A binder to this site on a DUF2693 domain-containing protein from Cytophagales had to match a mixed surface, where aliphatic and aromatic side chains lay beside a loop rich in glycines and charged residues. The binder was a nanobody.

Target sequence: MKRQLFHLAHSLRATGLSMADALKRAWQTIKLKAQMLVTPTRFTYVKEDGSERTAIGYYGAAPVVEGGKAENLASLAIRYFDTEVNGWRSFRADRLVIG

Starting nanobody: QVQLQESGGGLVQPGSSLRLSCAASGFTFPITQMHWVRQAPGKGPEWVSSINLKGDFTNYATSVKGRFSISRDNPSKTLYLQMNSLRPEDSAVYYCAAQTLDFSRLGLLIYYYRGQGTQVTVSS

All structures and binding effects described here were computed, not measured. Numbering runs sequentially along each chain and follows no antibody scheme. Each round mutated the best nanobody so far, called the reference, and was compared with it.

Round 1 put methionine in place of Gln33, histidine in place of Leu53 and phenylalanine in place of Gln99. Both glutamines had hydrogen-bonded to the backbone of target Tyr59, while Leu53 grazed target Leu37. Predicted binding improved greatly, and the variant became the reference. In a shifted pose, Met33 lay against target Val38, Pro40 and Tyr58, His53 hydrogen-bonded to the target's Val38 backbone, and Phe99 covered target Tyr59 to Ala61. Added nonpolar burial probably helped, although no mutation was isolated.

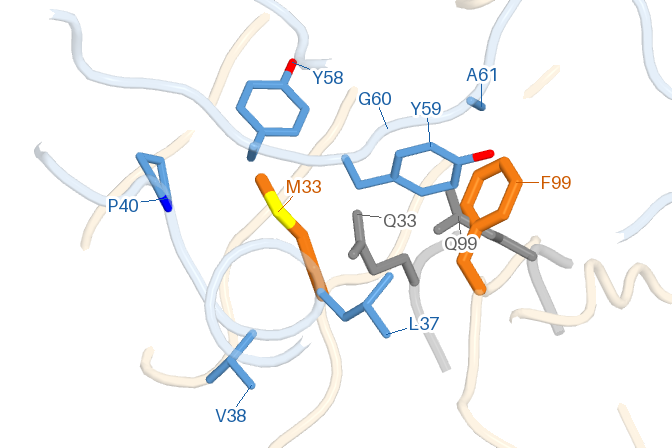
Met33 and Phe99 near target Val38, Tyr58 and Tyr59, with old side chains gray, new ones orange and target residues blue. Throughout, dashed lines are the polar contacts of just the one model drawn; the text follows the consensus of the predictions, so the two can differ.

Round 2 tried tyrosine in place of Ser50, which touched target Tyr58, and leucine in place of Phe99, which covered target Tyr59 to Ala61. The complex was predicted to form far less readily. No reliable pose emerged, but crowding at position 50 or loss of the ring at 99 was plausible.

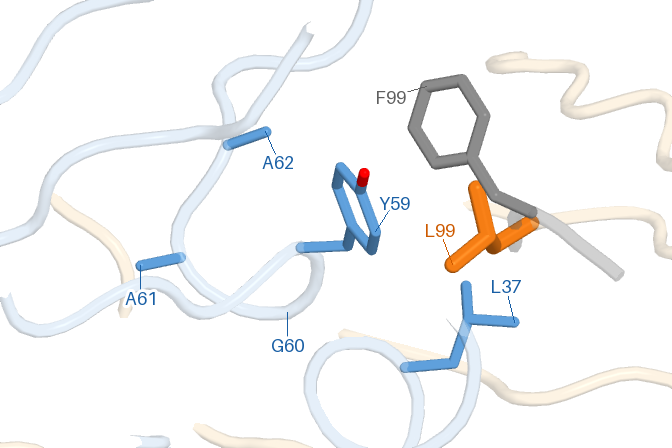
Leucine in place of Phe99, near target Tyr59 to Ala62.

Round 3 combined methionine in place of Thr32, which grazed target Leu37, with isoleucine in place of Asn59, which hydrogen-bonded to target Tyr58 and Asn86. The computed outcome was a large loss. The binder's placement was uncertain, perhaps because isoleucine's side chain cannot make those bonds.

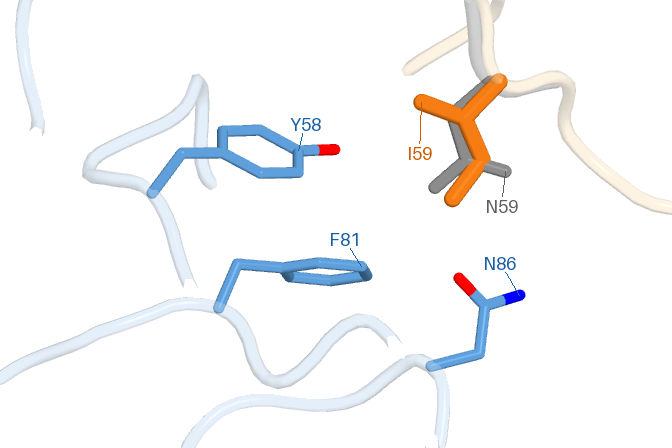
Isoleucine in place of Asn59, overlaid on the reference pose near target Tyr58 and Asn86.

Round 4 introduced methionine in place of His53, isoleucine in place of Asn59 and serine in place of Phe99, whose respective target partners included Val38, Asn86 and Tyr59. These mutations produced much looser predicted binding. No pose was dependable, possibly because three separate contact points changed together.

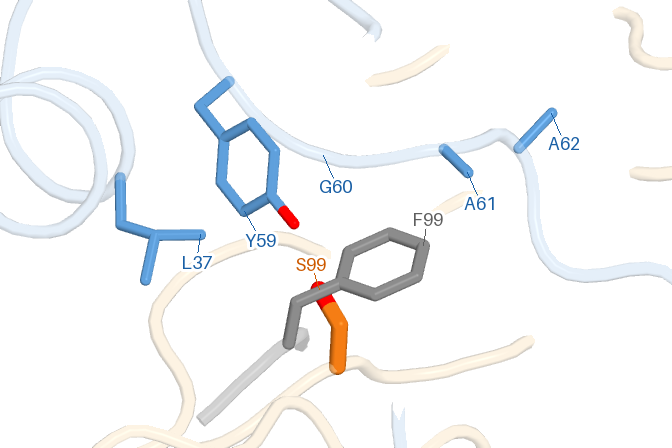
Serine in place of Phe99, near target Tyr59 and Gly60.

Round 5 put lysine in place of Ser50, beside target Tyr58, and phenylalanine in place of Tyr112, against target Val65. Predicted affinity declined sharply. The geometry was unresolved, though a long, charged side chain may have fitted poorly in serine's space.

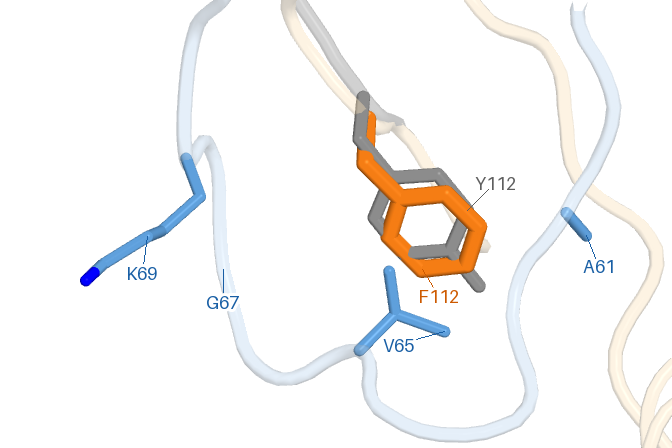
Phenylalanine in place of Tyr112, overlaid on the reference pose near target Val65.

Round 6 placed glutamine at both Asn52 and His53, which hydrogen-bonded to target Thr39 and Val38, respectively. Binding was predicted to deteriorate greatly. Both glutamines bonded to target Tyr58 in a shifted pose, and binder Met33 lost its backbone bond to target Leu37, suggesting that the original pair had kept the binder aligned.

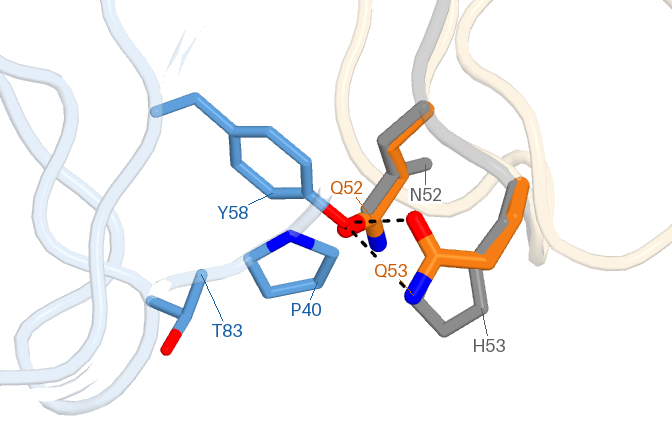
Gln52 and Gln53 near target Pro40 and Tyr58, with the old binder overlaid on the new pose.

Round 7 tested leucine in place of Ile31, valine in place of Met33 and lysine in place of Tyr111. Met33 had rested on target Val38, Pro40 and Tyr58, whereas the others made only glancing contact. The modelled complex formed far less readily and had no settled arrangement. Valine may have lacked methionine's reach.

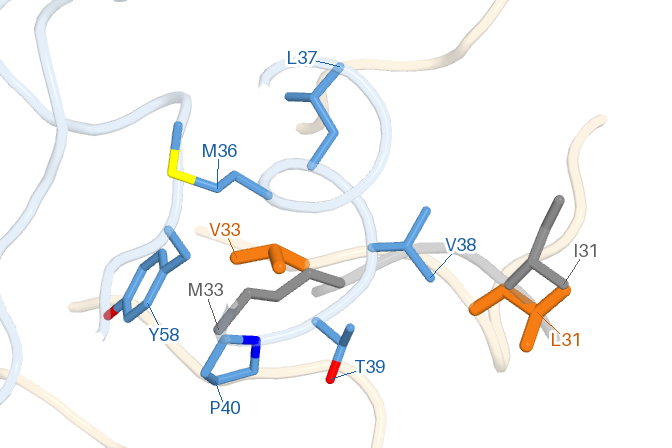
Leu31 and Val33 near target Leu37, Val38 and Tyr58.

Round 8 used proline in place of His53, valine in place of Phe99 and aspartate in place of Gly107. The first two had engaged the target's Val38 and Tyr59 segments, and Gly107 skimmed target Gln4. The predicted result was a large loss. Val99 kept phenylalanine's partners and Asp107 made a backbone bond to target Gln4, but hydrogen bonds from positions 52 and 53 vanished, a likely cost.

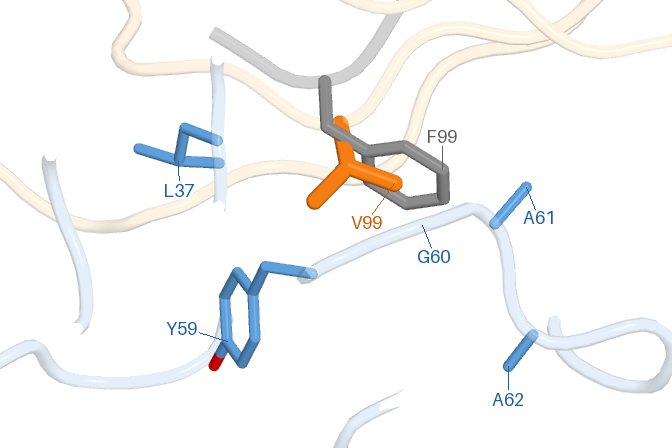
Valine in place of Phe99, near target Tyr59 to Ala62.

Round 9 put glutamate in place of Met33, which lay against target Val38, Pro40 and Tyr58, with methionine in place of Gly107 and glutamine in place of Tyr111, both marginal contacts. Much looser binding was predicted, without a credible pose. Burying a charge on that largely nonpolar patch was a possible cause.

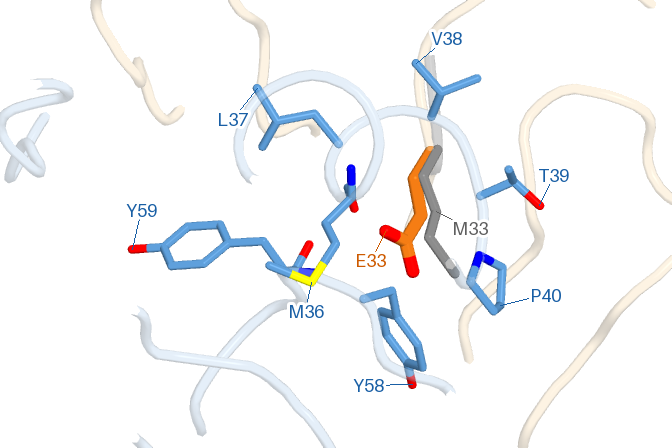
Glutamate in place of Met33, overlaid on the reference pose near target Val38 and Pro40.

Round 10 introduced tyrosine in place of both His35 and Ile110, and glycine in place of Asn52. Their respective target partners had included Tyr58, Leu37 and Thr39. Computed affinity fell steeply. The new contacts were indeterminate, so added bulk and a lost hydrogen bond remained equally plausible explanations.

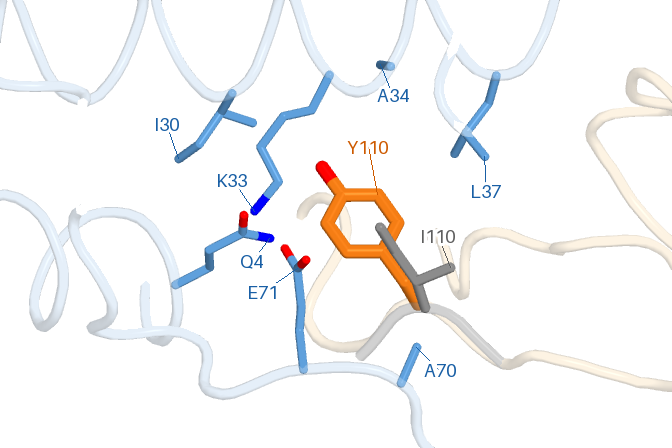
Tyrosine in place of Ile110, near target Leu37 and Glu71.

Round 11 tried glutamine in place of Asn52, phenylalanine in place of Asn59 and histidine in place of Tyr112. The asparagines had hydrogen-bonded to target Thr39, Tyr58 and Asn86, and Tyr112 touched target Val65. Expected binding deteriorated greatly. No clear pose resulted, perhaps reflecting disruption of those bonds.

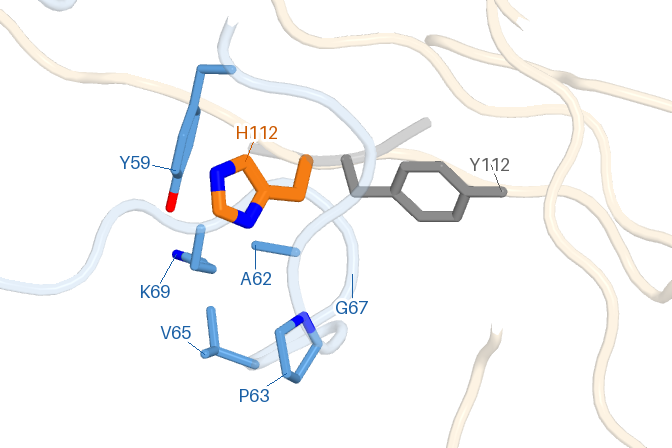
Histidine in place of Tyr112, near target Pro63 and Val65.

Round 12 combined glycine in place of Ser50, methionine in place of Phe99 and arginine in place of Tyr112, which respectively contacted target Tyr58, Tyr59 to Ala61, and Val65. The complex was predicted to form much less readily. Gly50 made no stable contact, Met99 retained only target Gly60, and Arg112 merely brushed the target, pointing to lost packing.

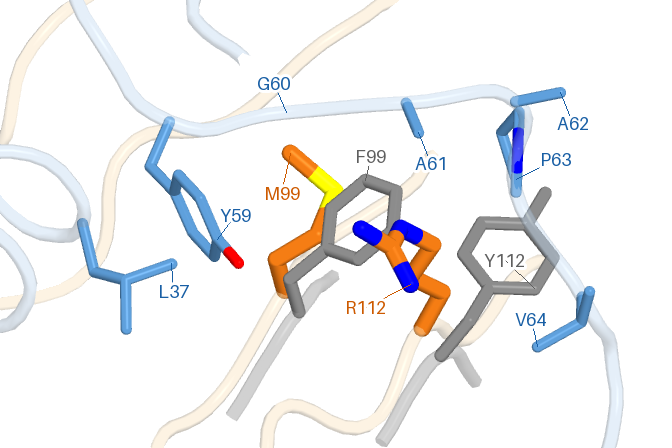
Met99 and Arg112 near target Tyr59 to Val64.

Round 13 put tyrosine in place of Leu108, which touched target Met1 and Gln4, and glutamate in place of Leu109, which touched target Asn72. The predicted outcome was a gain, and this variant became the reference. Tyr108 stayed against target Met1, while Glu109 formed a salt bridge with target Lys69. The charge pairing may have contributed, but neither mutation was tested alone.

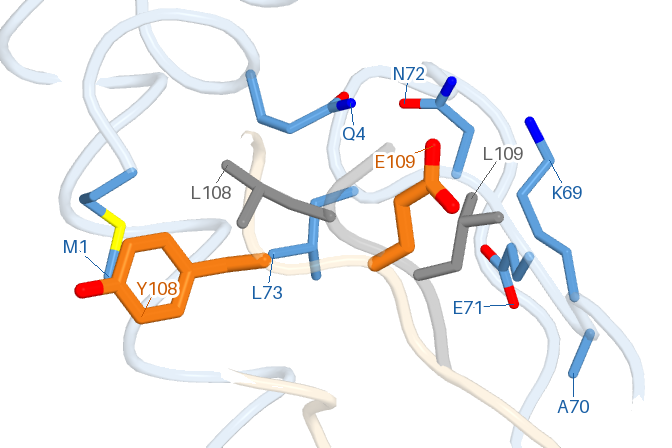
Tyr108 and Glu109 near target Met1, Lys69 and Asn72.

Round 14 tested tryptophan in place of Met33 and lysine in place of Ser50, both neighbors of target Tyr58, with phenylalanine in place of Tyr108, against target Met1. These produced far looser predicted binding. The binder could not be placed reliably, possibly because two larger side chains crowded target Tyr58.

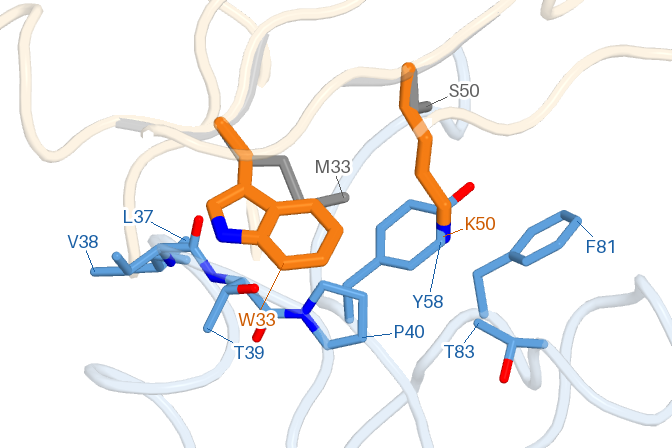
Trp33 and Lys50, overlaid on the reference pose near target Pro40 and Tyr58.

Round 15 used asparagine in place of Thr32, glutamine in place of Leu101 and threonine in place of Ile110. All had touched target Leu37, Thr32 only lightly. Predicted affinity declined. Gln101 still met target Leu37, while Thr110 kept its backbone bond but lost target Leu37 and Leu73. Polar groups probably suited these leucines less well.

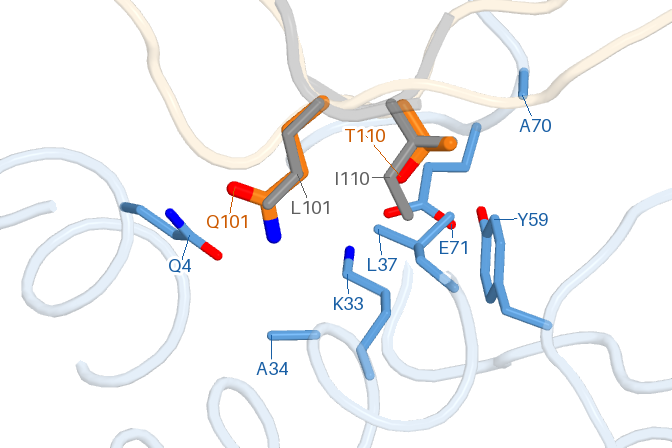
Gln101 and Thr110 near target Leu37, Tyr59 and Ala70.

Round 16 put phenylalanine in place of Asn59, hydrogen-bonded to target Asn86, and tryptophan in place of Tyr112, which contacted target Val64, Val65 and Gly68. Binding was predicted to worsen greatly, and no trustworthy pose was found. As with earlier replacements of Asn59, losing its amide may have mattered.

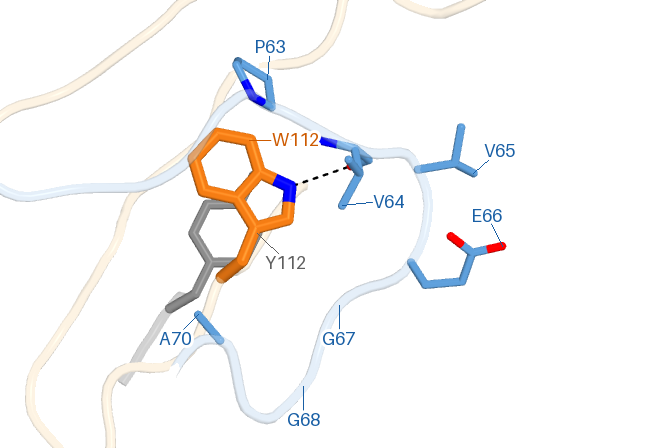
Tryptophan in place of Tyr112, near target Val64 to Gly68.

Round 17 introduced leucine in place of Ser50, glutamate in place of Leu106 and glutamine in place of Tyr111. Ser50 had hydrogen-bonded to target Tyr58, Leu106 grazed target Arg3, and Tyr111 lay on target Gly68 and Lys69. The modelled complex formed far less readily. Leu50 touched target Tyr58 without the bond, Gln111 lost most contact, and binder Asn59 released target Asn86. Leucine may have displaced its neighbors.

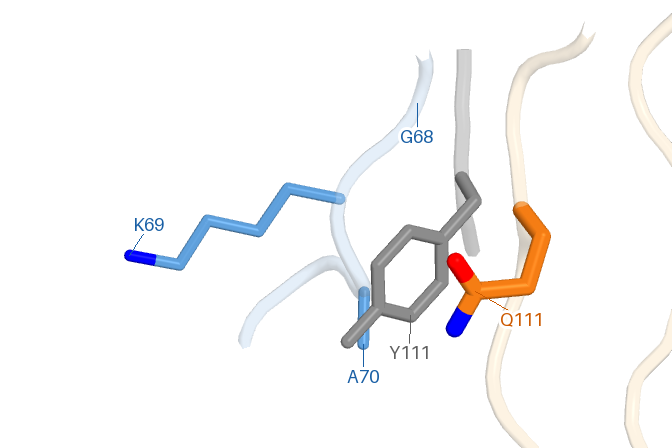
Glutamine in place of Tyr111, near target Gly68 to Ala70.

Round 18 tried phenylalanine in place of His35, tryptophan in place of Leu101 and histidine in place of Tyr108, which touched target Tyr58, Leu37 and Met1, respectively. The computed outcome was a gain, and the mutations were kept. Phe35 stayed on target Tyr58, Trp101 spanned target Met1, Gln4, Ala34 and Leu37, and the His108 backbone bonded to target Gln4. Tryptophan's broader coverage was one plausible contributor among the three changes.

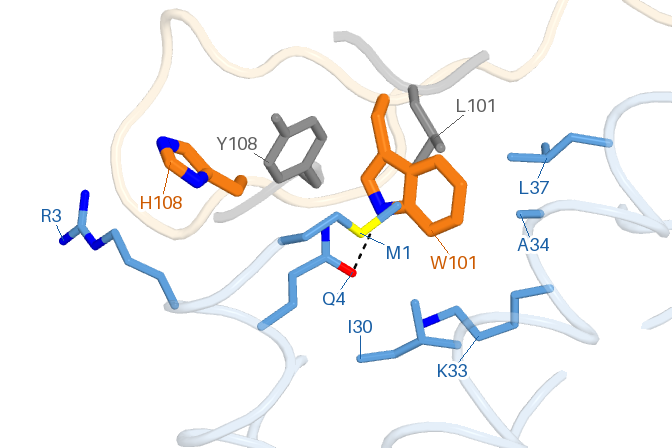
Trp101 and His108 near target Met1, Gln4, Ala34 and Leu37.

The best design overall carried the mutations of rounds 1, 13 and 18, with histidine superseding tyrosine at position 108. It had a confidently modelled interface and was predicted to bind far better than the starting nanobody.

Final nanobody: QVQLQESGGGLVQPGSSLRLSCAASGFTFPITMMFWVRQAPGKGPEWVSSINHKGDFTNYATSVKGRFSISRDNPSKTLYLQMNSLRPEDSAVYYCAAFTWDFSRLGHEIYYYRGQGTQVTVSS

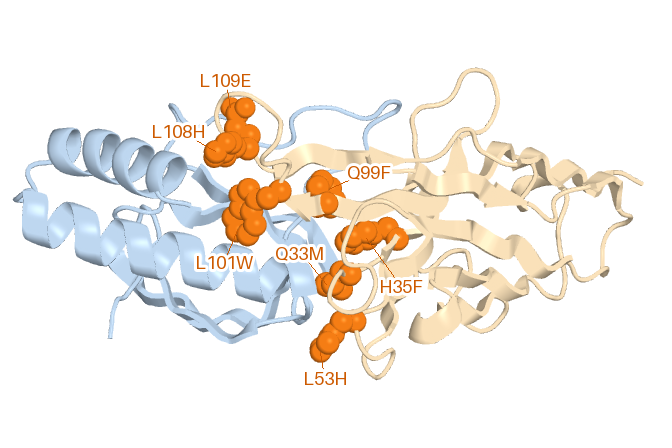
The final complex, with the target pale blue, the binder pale orange and side chains that differ from the start as orange spheres.

The predictions favored a binder that covered the target's Leu37 to Pro40 and Tyr58 to Gly60 segments with nonpolar side chains: flexible methionine at 33, aromatic rings at 35, 99 and 101, and isoleucine at 110. Around these, they favored hydrogen bonds from binder Ser50, Asn52, His53 and Asn59 to target Tyr58, Thr39, Val38 and Asn86, respectively. Along the target's Pro63 to Lys69 loop, the preferred binder offered framework Pro45 and Trp47, tyrosines at 111 and 112, and an acidic residue at 109 opposite the lysine.

Disfavored variants had a shorter, bulkier or charged residue at 33, lacked the ring at 99, replaced any of the four hydrogen-bonding residues or the two tyrosines, or brought small polar side chains against target Leu37. Because mutations always came in groups, these preferences were inferred from combinations and remained uncertain for any single position.